The target is the CDGSH-type zinc-finger domain of a protein from Actinomycetes. The site addressed here combines a patch of β-strands with neighboring loops and a short helix.

Target sequence: MSTQETASEAAGPATPAATRITVVENGPLQVKGDVELVDHDGNAYQTRRTVFLCRCGQSASKPFCDGSHVRTQFSASERAGSTS

Starting sequence of the 94-residue minibinder: NIIERFLRLNGISLSKVEIMKLYVKPGGKLDSFLYTPSKKRDILYNILFDKRKKTVYLHAMILDKGSVREYGVEVPLKEAEEKTLEFFTKVANQ

Here is the predicted structure of the unmutated complex.
């Protein structure tokens, strides 16, 4: 009798991820987890476990979201793996 | 400050809030904080002061599992405290 359990194991609860980045529909990038955010010269920004980064290009407080995406009616609702 | 007053008036524990202090260039200021009332909801609040226009833009983003709702309003700077408290409380009660 062969023992055949090369079962591809279902993924467990959550794999530990250092950082999760979520693309918010029509809005910013939400970054959860421990990250170092640095400017062009390598200087670190002060961050917390959750930050929201501008995607619309209109924030007055770049790189951070300030709500400008709402004011400018920024539209971006693509999903991973979708085709137009 | 207005964030502390909002929290106190609504009985919100600081353990549910992440306050981000952001340095902006002279002439502009952003106050931002994240309120997590439950494991299934985050609310991002932004207060953007515009000293040139003498206005404040109030923004809120409710992140529920699977959905996003957003609200924004621009108010005169002289009315900012009253309007901000009203706006924040309305959003939190969604």
């Amino acid at each position: 009798m062969s023992t055949q359990e090369t079962a591809s194991e279902a993924a467990g609860p959550a794999t530990p991820a250092a950082t999760r980045i979520t693309v918010v529909e029509n809005g910013p990038l939400q970054v959860k987890g421990d990250v170092e955010l640095v400017d062009h010269d390598g200087n670190a920004y002060q961050t917390r476990r959750t930050v929201f980064l501008c995607r619309c290009g209109q924030s007055a407080s770049k790189p951070f979201c300030d709500g400008s995406h709402v004011r400018t009616q920024f539209s971006a609702s693509e999903r991973a793996g979708s085709t137009s | 400050n207005i964030i502390e007053r909002f929290l106190r008036l609504n009985g919100i524990s600081l353990s549910k809030v992440e306050i981000m202090k952001l340095y902006v260039k002279p002439g502009g200021k952003l106050d931002s904080f994240l309120y997590t009332p439950s494991k299934k909801r985050d609310i991002l609040y932004n207060i953007l002061f515009d000293k040139r226009k003498k206005t404040v833009y109030l923004h809120a983003m409710i992140l529920d599992k699977g959905s996003v709702r957003e609200y924004g309003v621009e108010v005169p700077l002289k009315e900012a405290e009253e309007k901000t408290l009203e706006f924040f409380t309305k959003v939190a009660n969604q």

The target presents Val24 and Phe52 on its strands, Arg48 and the stretch from Ala60 to Gly67 in loops, and His69, Val70 and Arg71 on the helix. The binder meets this surface mainly with its own strands. All structures are computed, and every statement about binding is a prediction from the modeled interface rather than a measurement. Each design makes one change to the baseline, the best binder up to that point.

With Tyr23→Pro, predicted binding is improved. Neither side chain makes steady contact with the target from this binder loop, so the effect is probably indirect, perhaps through proline's restriction of the backbone. Binder Val24 now meets target Ala60, and binder Glu18 gains a hydrogen bond to the backbone of target Arg49, while binder Ile19 loses its backbone bond to target Arg48. Pro23 enters the baseline.

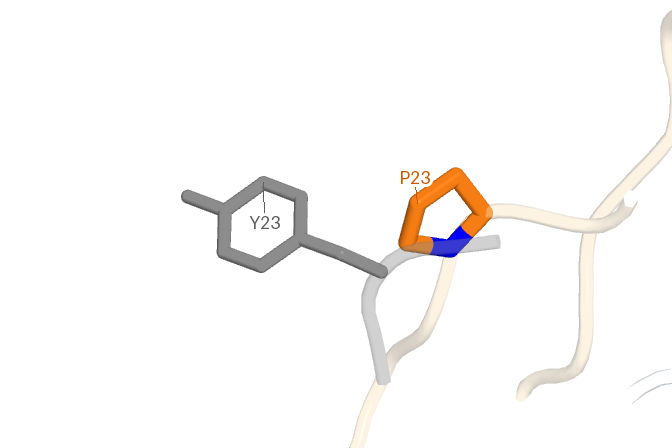
Tyr23→Pro, with the old side chain in gray and the new in orange; target residues, blue in close-ups, are too distant to appear here. The close-ups each come from a single predicted structure, whose polar contacts are dashed; the description keeps to bonds found in a majority of the models.

Glu70→Asp is expected to enhance affinity. Both acids hydrogen-bond to target His69 and lie against it and Val70, so the direct contacts do not explain the gain. The shorter side chain may let the binder settle differently against the helix, since binder Tyr57 gains a hydrogen bond to the backbone of target Arg71. Asp70 is carried forward with Pro23.

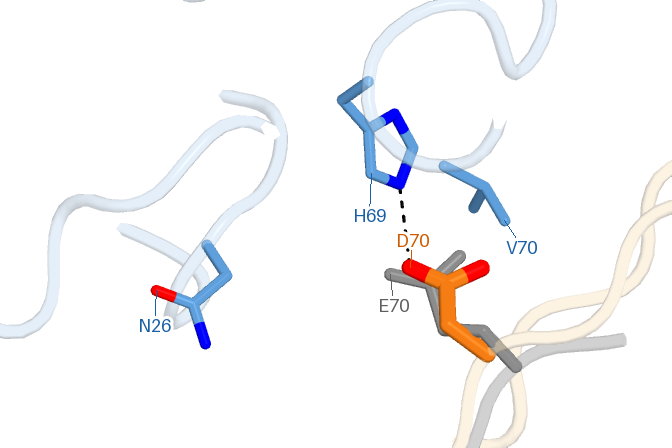
Glu70→Asp beside target Asn26, His69 and Val70.

For Asp70→Tyr, computed binding goes down sharply. The ring still touches target His69 and Val70, but the hydrogen bond to His69 gives way to one with the backbone of target Glu25. Distant contacts also disappear, including that of binder Leu30 with target Ser61. A compact hydrogen-bond partner for the histidine appears to suit this position, and Asp70 stays.

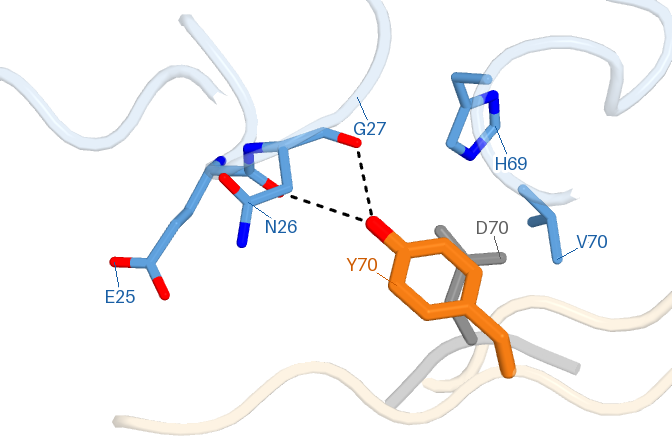
Asp70→Tyr with target Glu25, Asn26, Gly27, His69 and Val70.

Leu48→Tyr leaves predicted binding essentially unchanged. On the binder's third strand, leucine touches target Ala60 and Asp66, whereas tyrosine keeps only Ala60. A new contact between binder His59 and target His69 may offset the loss. The baseline retains leucine.

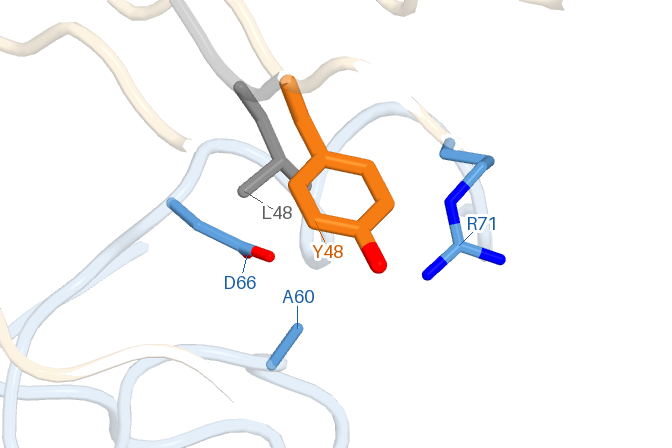
Leu48→Tyr near target Ala60, Asp66 and Arg71.

The design carrying Leu63→Ile scores about level with the baseline. Leucine, on the fourth strand, spans target Val24 and Phe52, while its β-branched isomer reaches only Phe52. Hydrophobic cover of that ring seems sufficient here, but the change offers no advantage and is not kept.

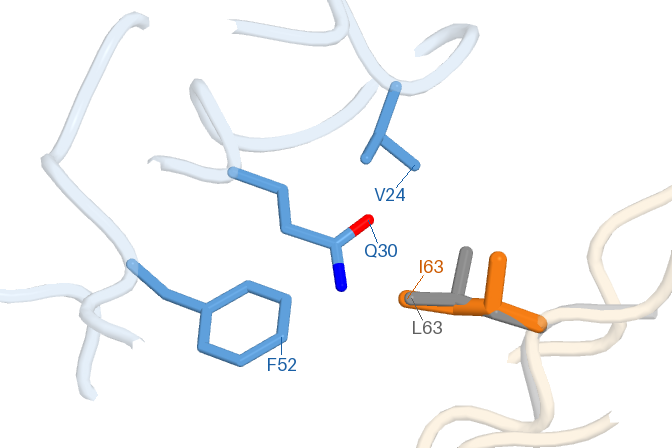
Leu63→Ile opposite target Val24, Gln30 and Phe52.

The predicted effect of Leu44→Asn is neutral. Asparagine preserves this third-strand position's contact with target Phe52 and adds a hydrogen bond to target Arg48, which may compensate for a less hydrophobic side chain. Binder Tyr57 also shifts its hydrogen bond from the backbone of target Arg71 to that of Gly67. Leucine remains in the baseline.

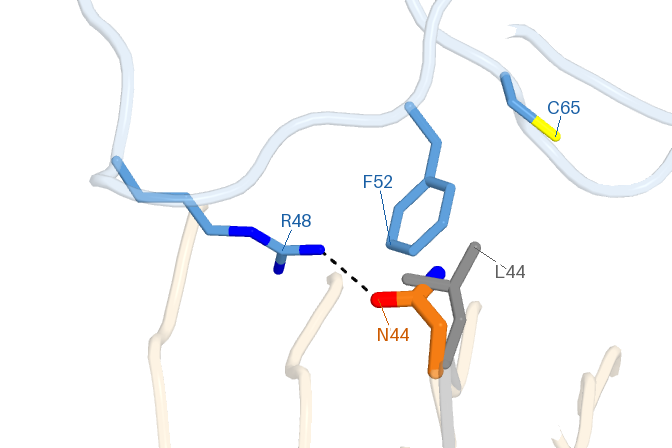
Leu44→Asn among target Arg48, Phe52 and Cys65.

After Glu18→Leu, computed binding holds steady. Glutamate, on the first strand, lies along target Arg48 and Arg49 and hydrogen-bonds to the backbone of Arg49 and Thr50. Leucine retains only the Arg48 contact. The backbones of binder Ile19 and Pro23, however, gain hydrogen bonds to target Arg48 and Ser61 respectively, suggesting that this edge can rearrange at little cost. The change is not adopted.

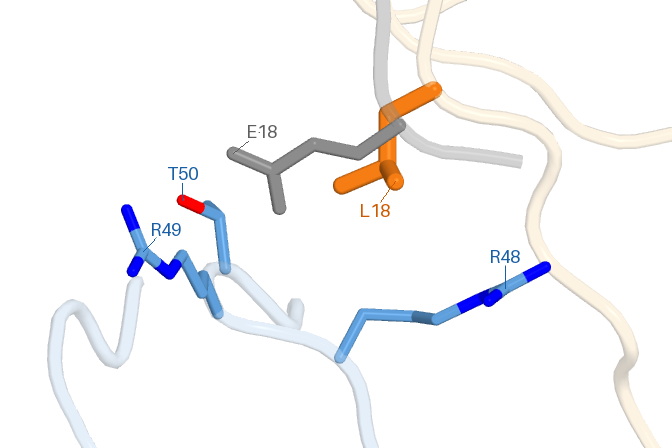
Glu18→Leu alongside target Arg48, Arg49 and Thr50.

Tyr57→Glu is expected to reduce affinity. The fourth-strand tyrosine rests against target Gly67 and Arg71 and hydrogen-bonds to the arginine's backbone. Glutamate replaces all of this with a salt bridge to Arg71. A charge pair competing with water probably cannot repay the lost ring contact and backbone bond, and tyrosine is retained.

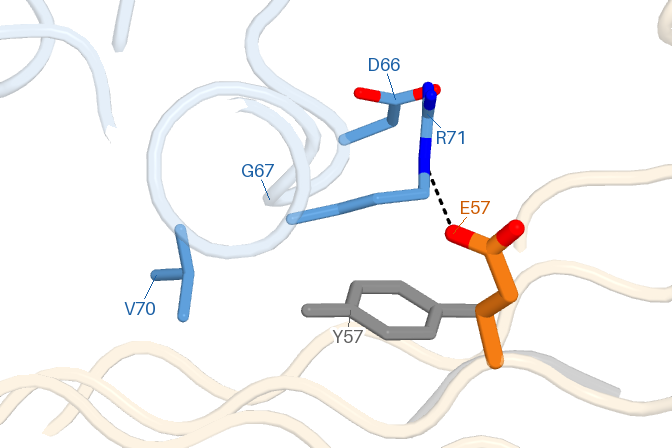
Tyr57→Glu with target Asp66, Gly67, Val70 and Arg71.

Asn46→Phe has a strongly negative predicted effect. From the third strand, asparagine touches target Asp66, and phenylalanine extends that contact to Cys65 and Gly67. Meanwhile binder Met20 leaves target Arg48 and Phe64, and binder Glu18 loses its bond to the backbone of target Thr50. A bulky nonpolar ring may fit poorly against this loop's acid and polar backbone, even though it touches more of them.

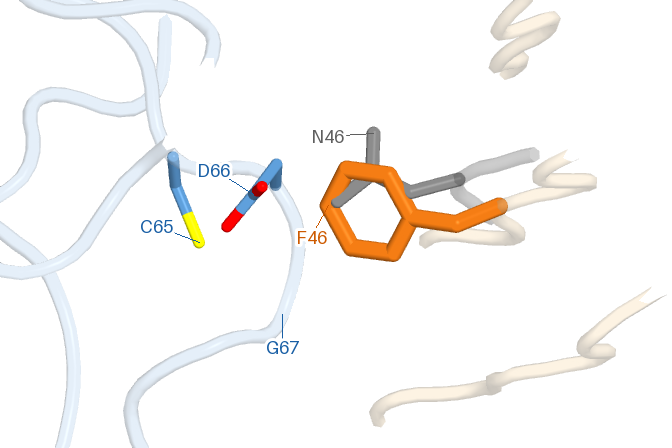
Asn46→Phe facing target Cys65, Asp66 and Gly67.

Predicted binding is about the same with Glu18→His. Like leucine, histidine stays against target Arg48 but gives up the hydrogen bonds to the backbone of target Arg49 and Thr50. Together, these designs suggest that those bonds bring little net benefit. Glu18 stays in place.

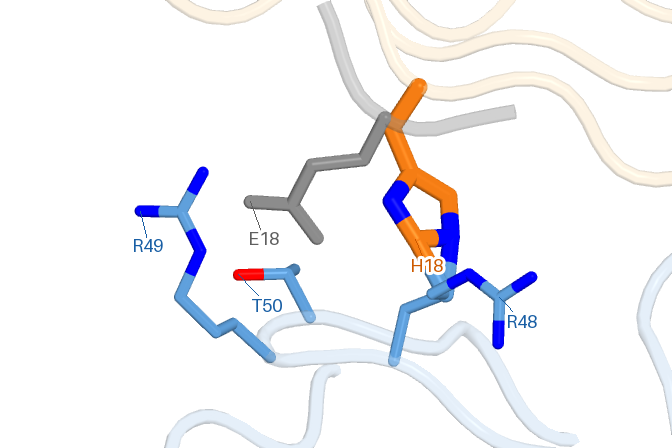
Glu18→His next to target Arg48, Arg49 and Thr50.

Asn46→His makes no appreciable difference to computed binding. Histidine keeps the contact with target Asp66, reaches Cys65 and hydrogen-bonds to its backbone, while binder Leu30 and Leu48 lose touch with target Ser61 and Ala60 respectively. A ring is thus tolerated here, plausibly because this one is smaller than phenylalanine's and can pair with the backbone. The baseline keeps asparagine.

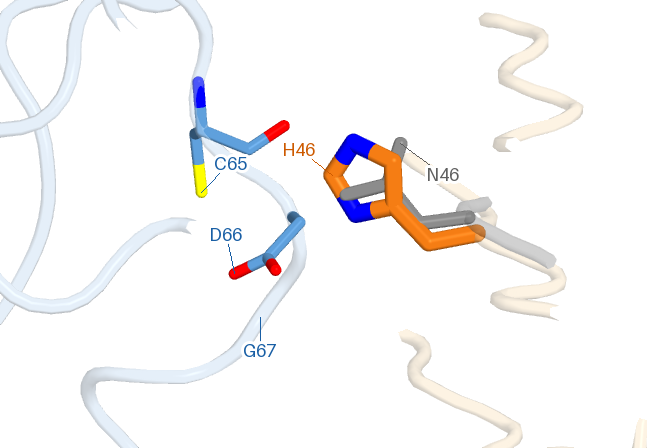
Asn46→His beside target Cys65, Asp66 and Gly67.

The Met61→Phe design scores far below the baseline. Methionine, on the fourth strand, sits against target Pro28 and Phe52, and phenylalanine additionally reaches Cys65 and His69. Distant contacts shift too: binder Lys25 engages target Ala60, and binder Glu18 loses its bonds to the target backbone. The rigid ring may crowd a space to which flexible methionine can adapt, although the contacts alone do not establish this.

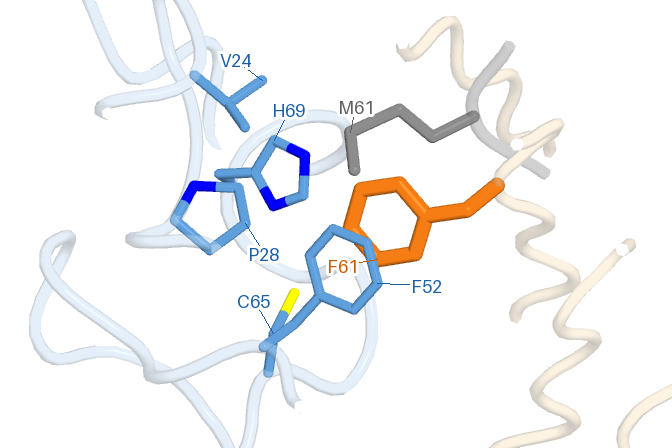
Met61→Phe among target Val24, Pro28, Phe52, Cys65 and His69.

With Asn46→Tyr, predicted binding is greatly reduced. The binder cannot be placed reliably on the target, so there are no new contacts to compare with asparagine's against target Asp66. Since phenylalanine also fares badly and histidine is tolerated, excess size is a likely cause, and one that a polar hydroxyl does not remedy.

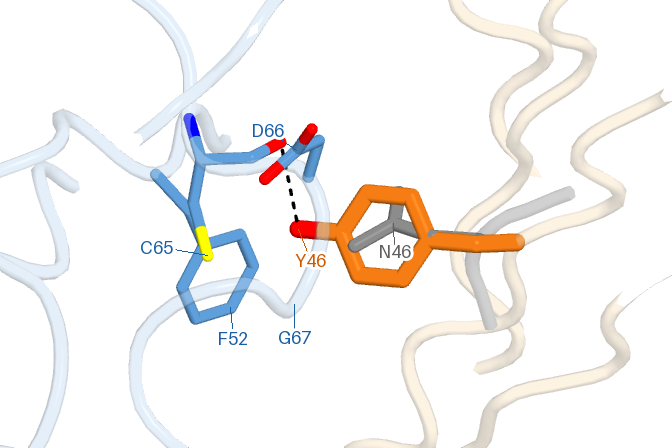
Asn46→Tyr with target Phe52, Cys65, Asp66 and Gly67.

Gly28→Tyr sends computed binding up. Glycine, on the second strand, has no persistent target contact, whereas tyrosine lies against target Ala60. The adjacent binder loop also engages: Lys25 forms a backbone-to-backbone hydrogen bond with target Ala60, and Pro23 meets target Phe64 and bonds through its backbone to target Ser61. These gains appear to outweigh contacts lost by binder Glu18 and Met20. Tyr28 joins Pro23 and Asp70 in the baseline.

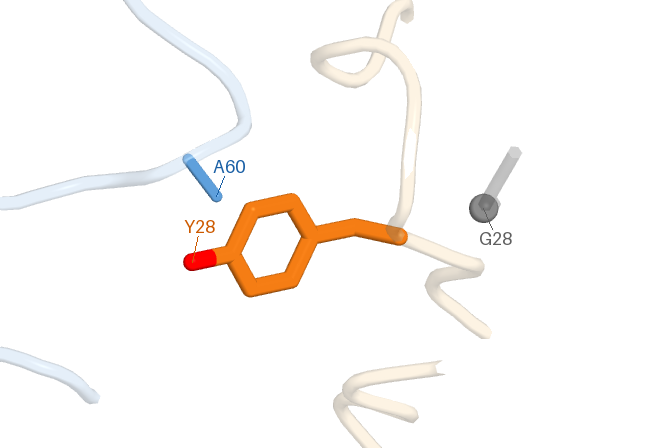
Gly28→Tyr near target Ala60.

The predicted effect of Leu44→Ile is negative. Both isomers touch target Phe52, so the contacts offer no explanation. Branching closer to the backbone may present a less complementary surface to the ring, and leucine is kept.

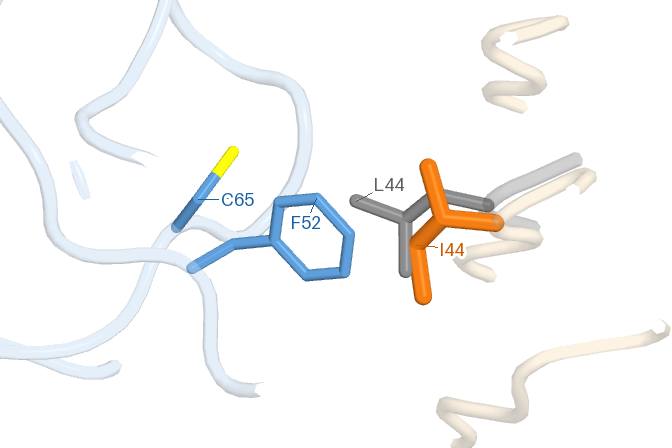
Leu44→Ile opposite target Phe52 and Cys65.

Lys21→Glu is expected to leave affinity much as it is. Lysine in this binder loop has no lasting contact with the target, and glutamate only grazes target Gln46 and Arg48. Although binder Met20 gains contact with target Phe52, position 21 seems too peripheral for its charge to matter. The change is set aside.

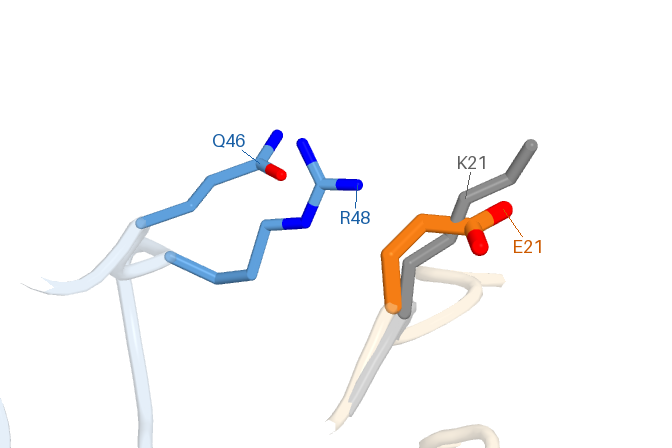
Lys21→Glu with target Gln46 and Arg48.

Leu44→Asn, made now on the baseline containing Tyr28, reduces predicted binding. As before, asparagine keeps the contact with target Phe52 and adds a hydrogen bond to target Arg48. This time, binder Glu18 and Met20 gain contacts with that arginine, but binder Asp42 loses its salt bridge to target Lys32 and binder Leu63 parts from target Val24. These losses may explain why a previously neutral change is unfavorable in this background.

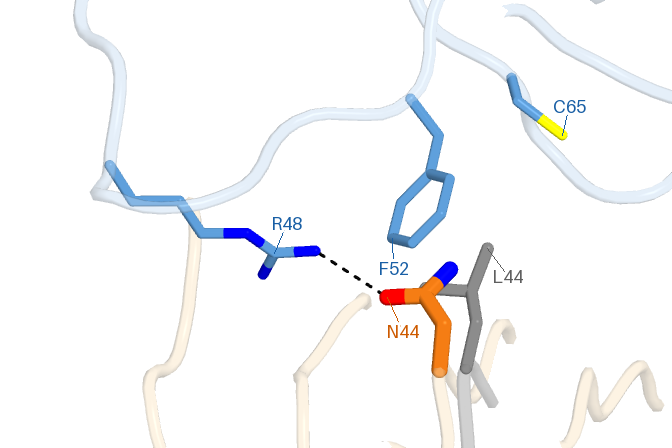
Leu44→Asn beside target Arg48, Phe52 and Cys65.

The best design overall is Tyr23→Pro/Gly28→Tyr/Glu70→Asp. Its predicted binding is greatly improved over that of the starting design, and its interface is modeled with confidence.

Final sequence: NIIERFLRLNGISLSKVEIMKLPVKPGYKLDSFLYTPSKKRDILYNILFDKRKKTVYLHAMILDKGSVRDYGVEVPLKEAEEKTLEFFTKVANQ

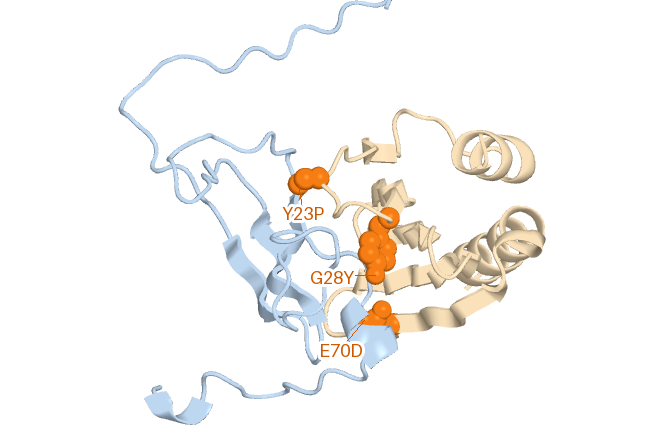
The whole final complex, with the target in pale blue, the binder in pale orange and the side chains that differ from the start as orange spheres.

The predictions favor a binder that covers target Phe52 and the nearby Val24 and Pro28 with nonaromatic hydrophobic side chains, here Leu34, Leu44, Met61, Leu63 and Val68. Shape matters within this patch: leucine is the most dependable residue tried at binder position 44, and methionine is much preferred to phenylalanine at 61, while 63 also accepts isoleucine. At the target helix, they favor a short acid at binder position 70 to hydrogen-bond with target His69, and tyrosine at 57 to lie against target Arg71 and bond to its backbone.

Along the target loop from Ala60 to Gly67, the preferred binder has proline at 23, tyrosine at 28 and a modestly sized polar residue, asparagine or histidine, at 46. Binder positions 18, 21 and 48 tolerate the alternatives tried. The predictions argue against trading Tyr57 for a salt bridge and, most strongly, against large aromatic rings at 46, 61 and 70, where the binder already meets the target. Added bulk is favored instead at 28, where it creates a contact that glycine does not make.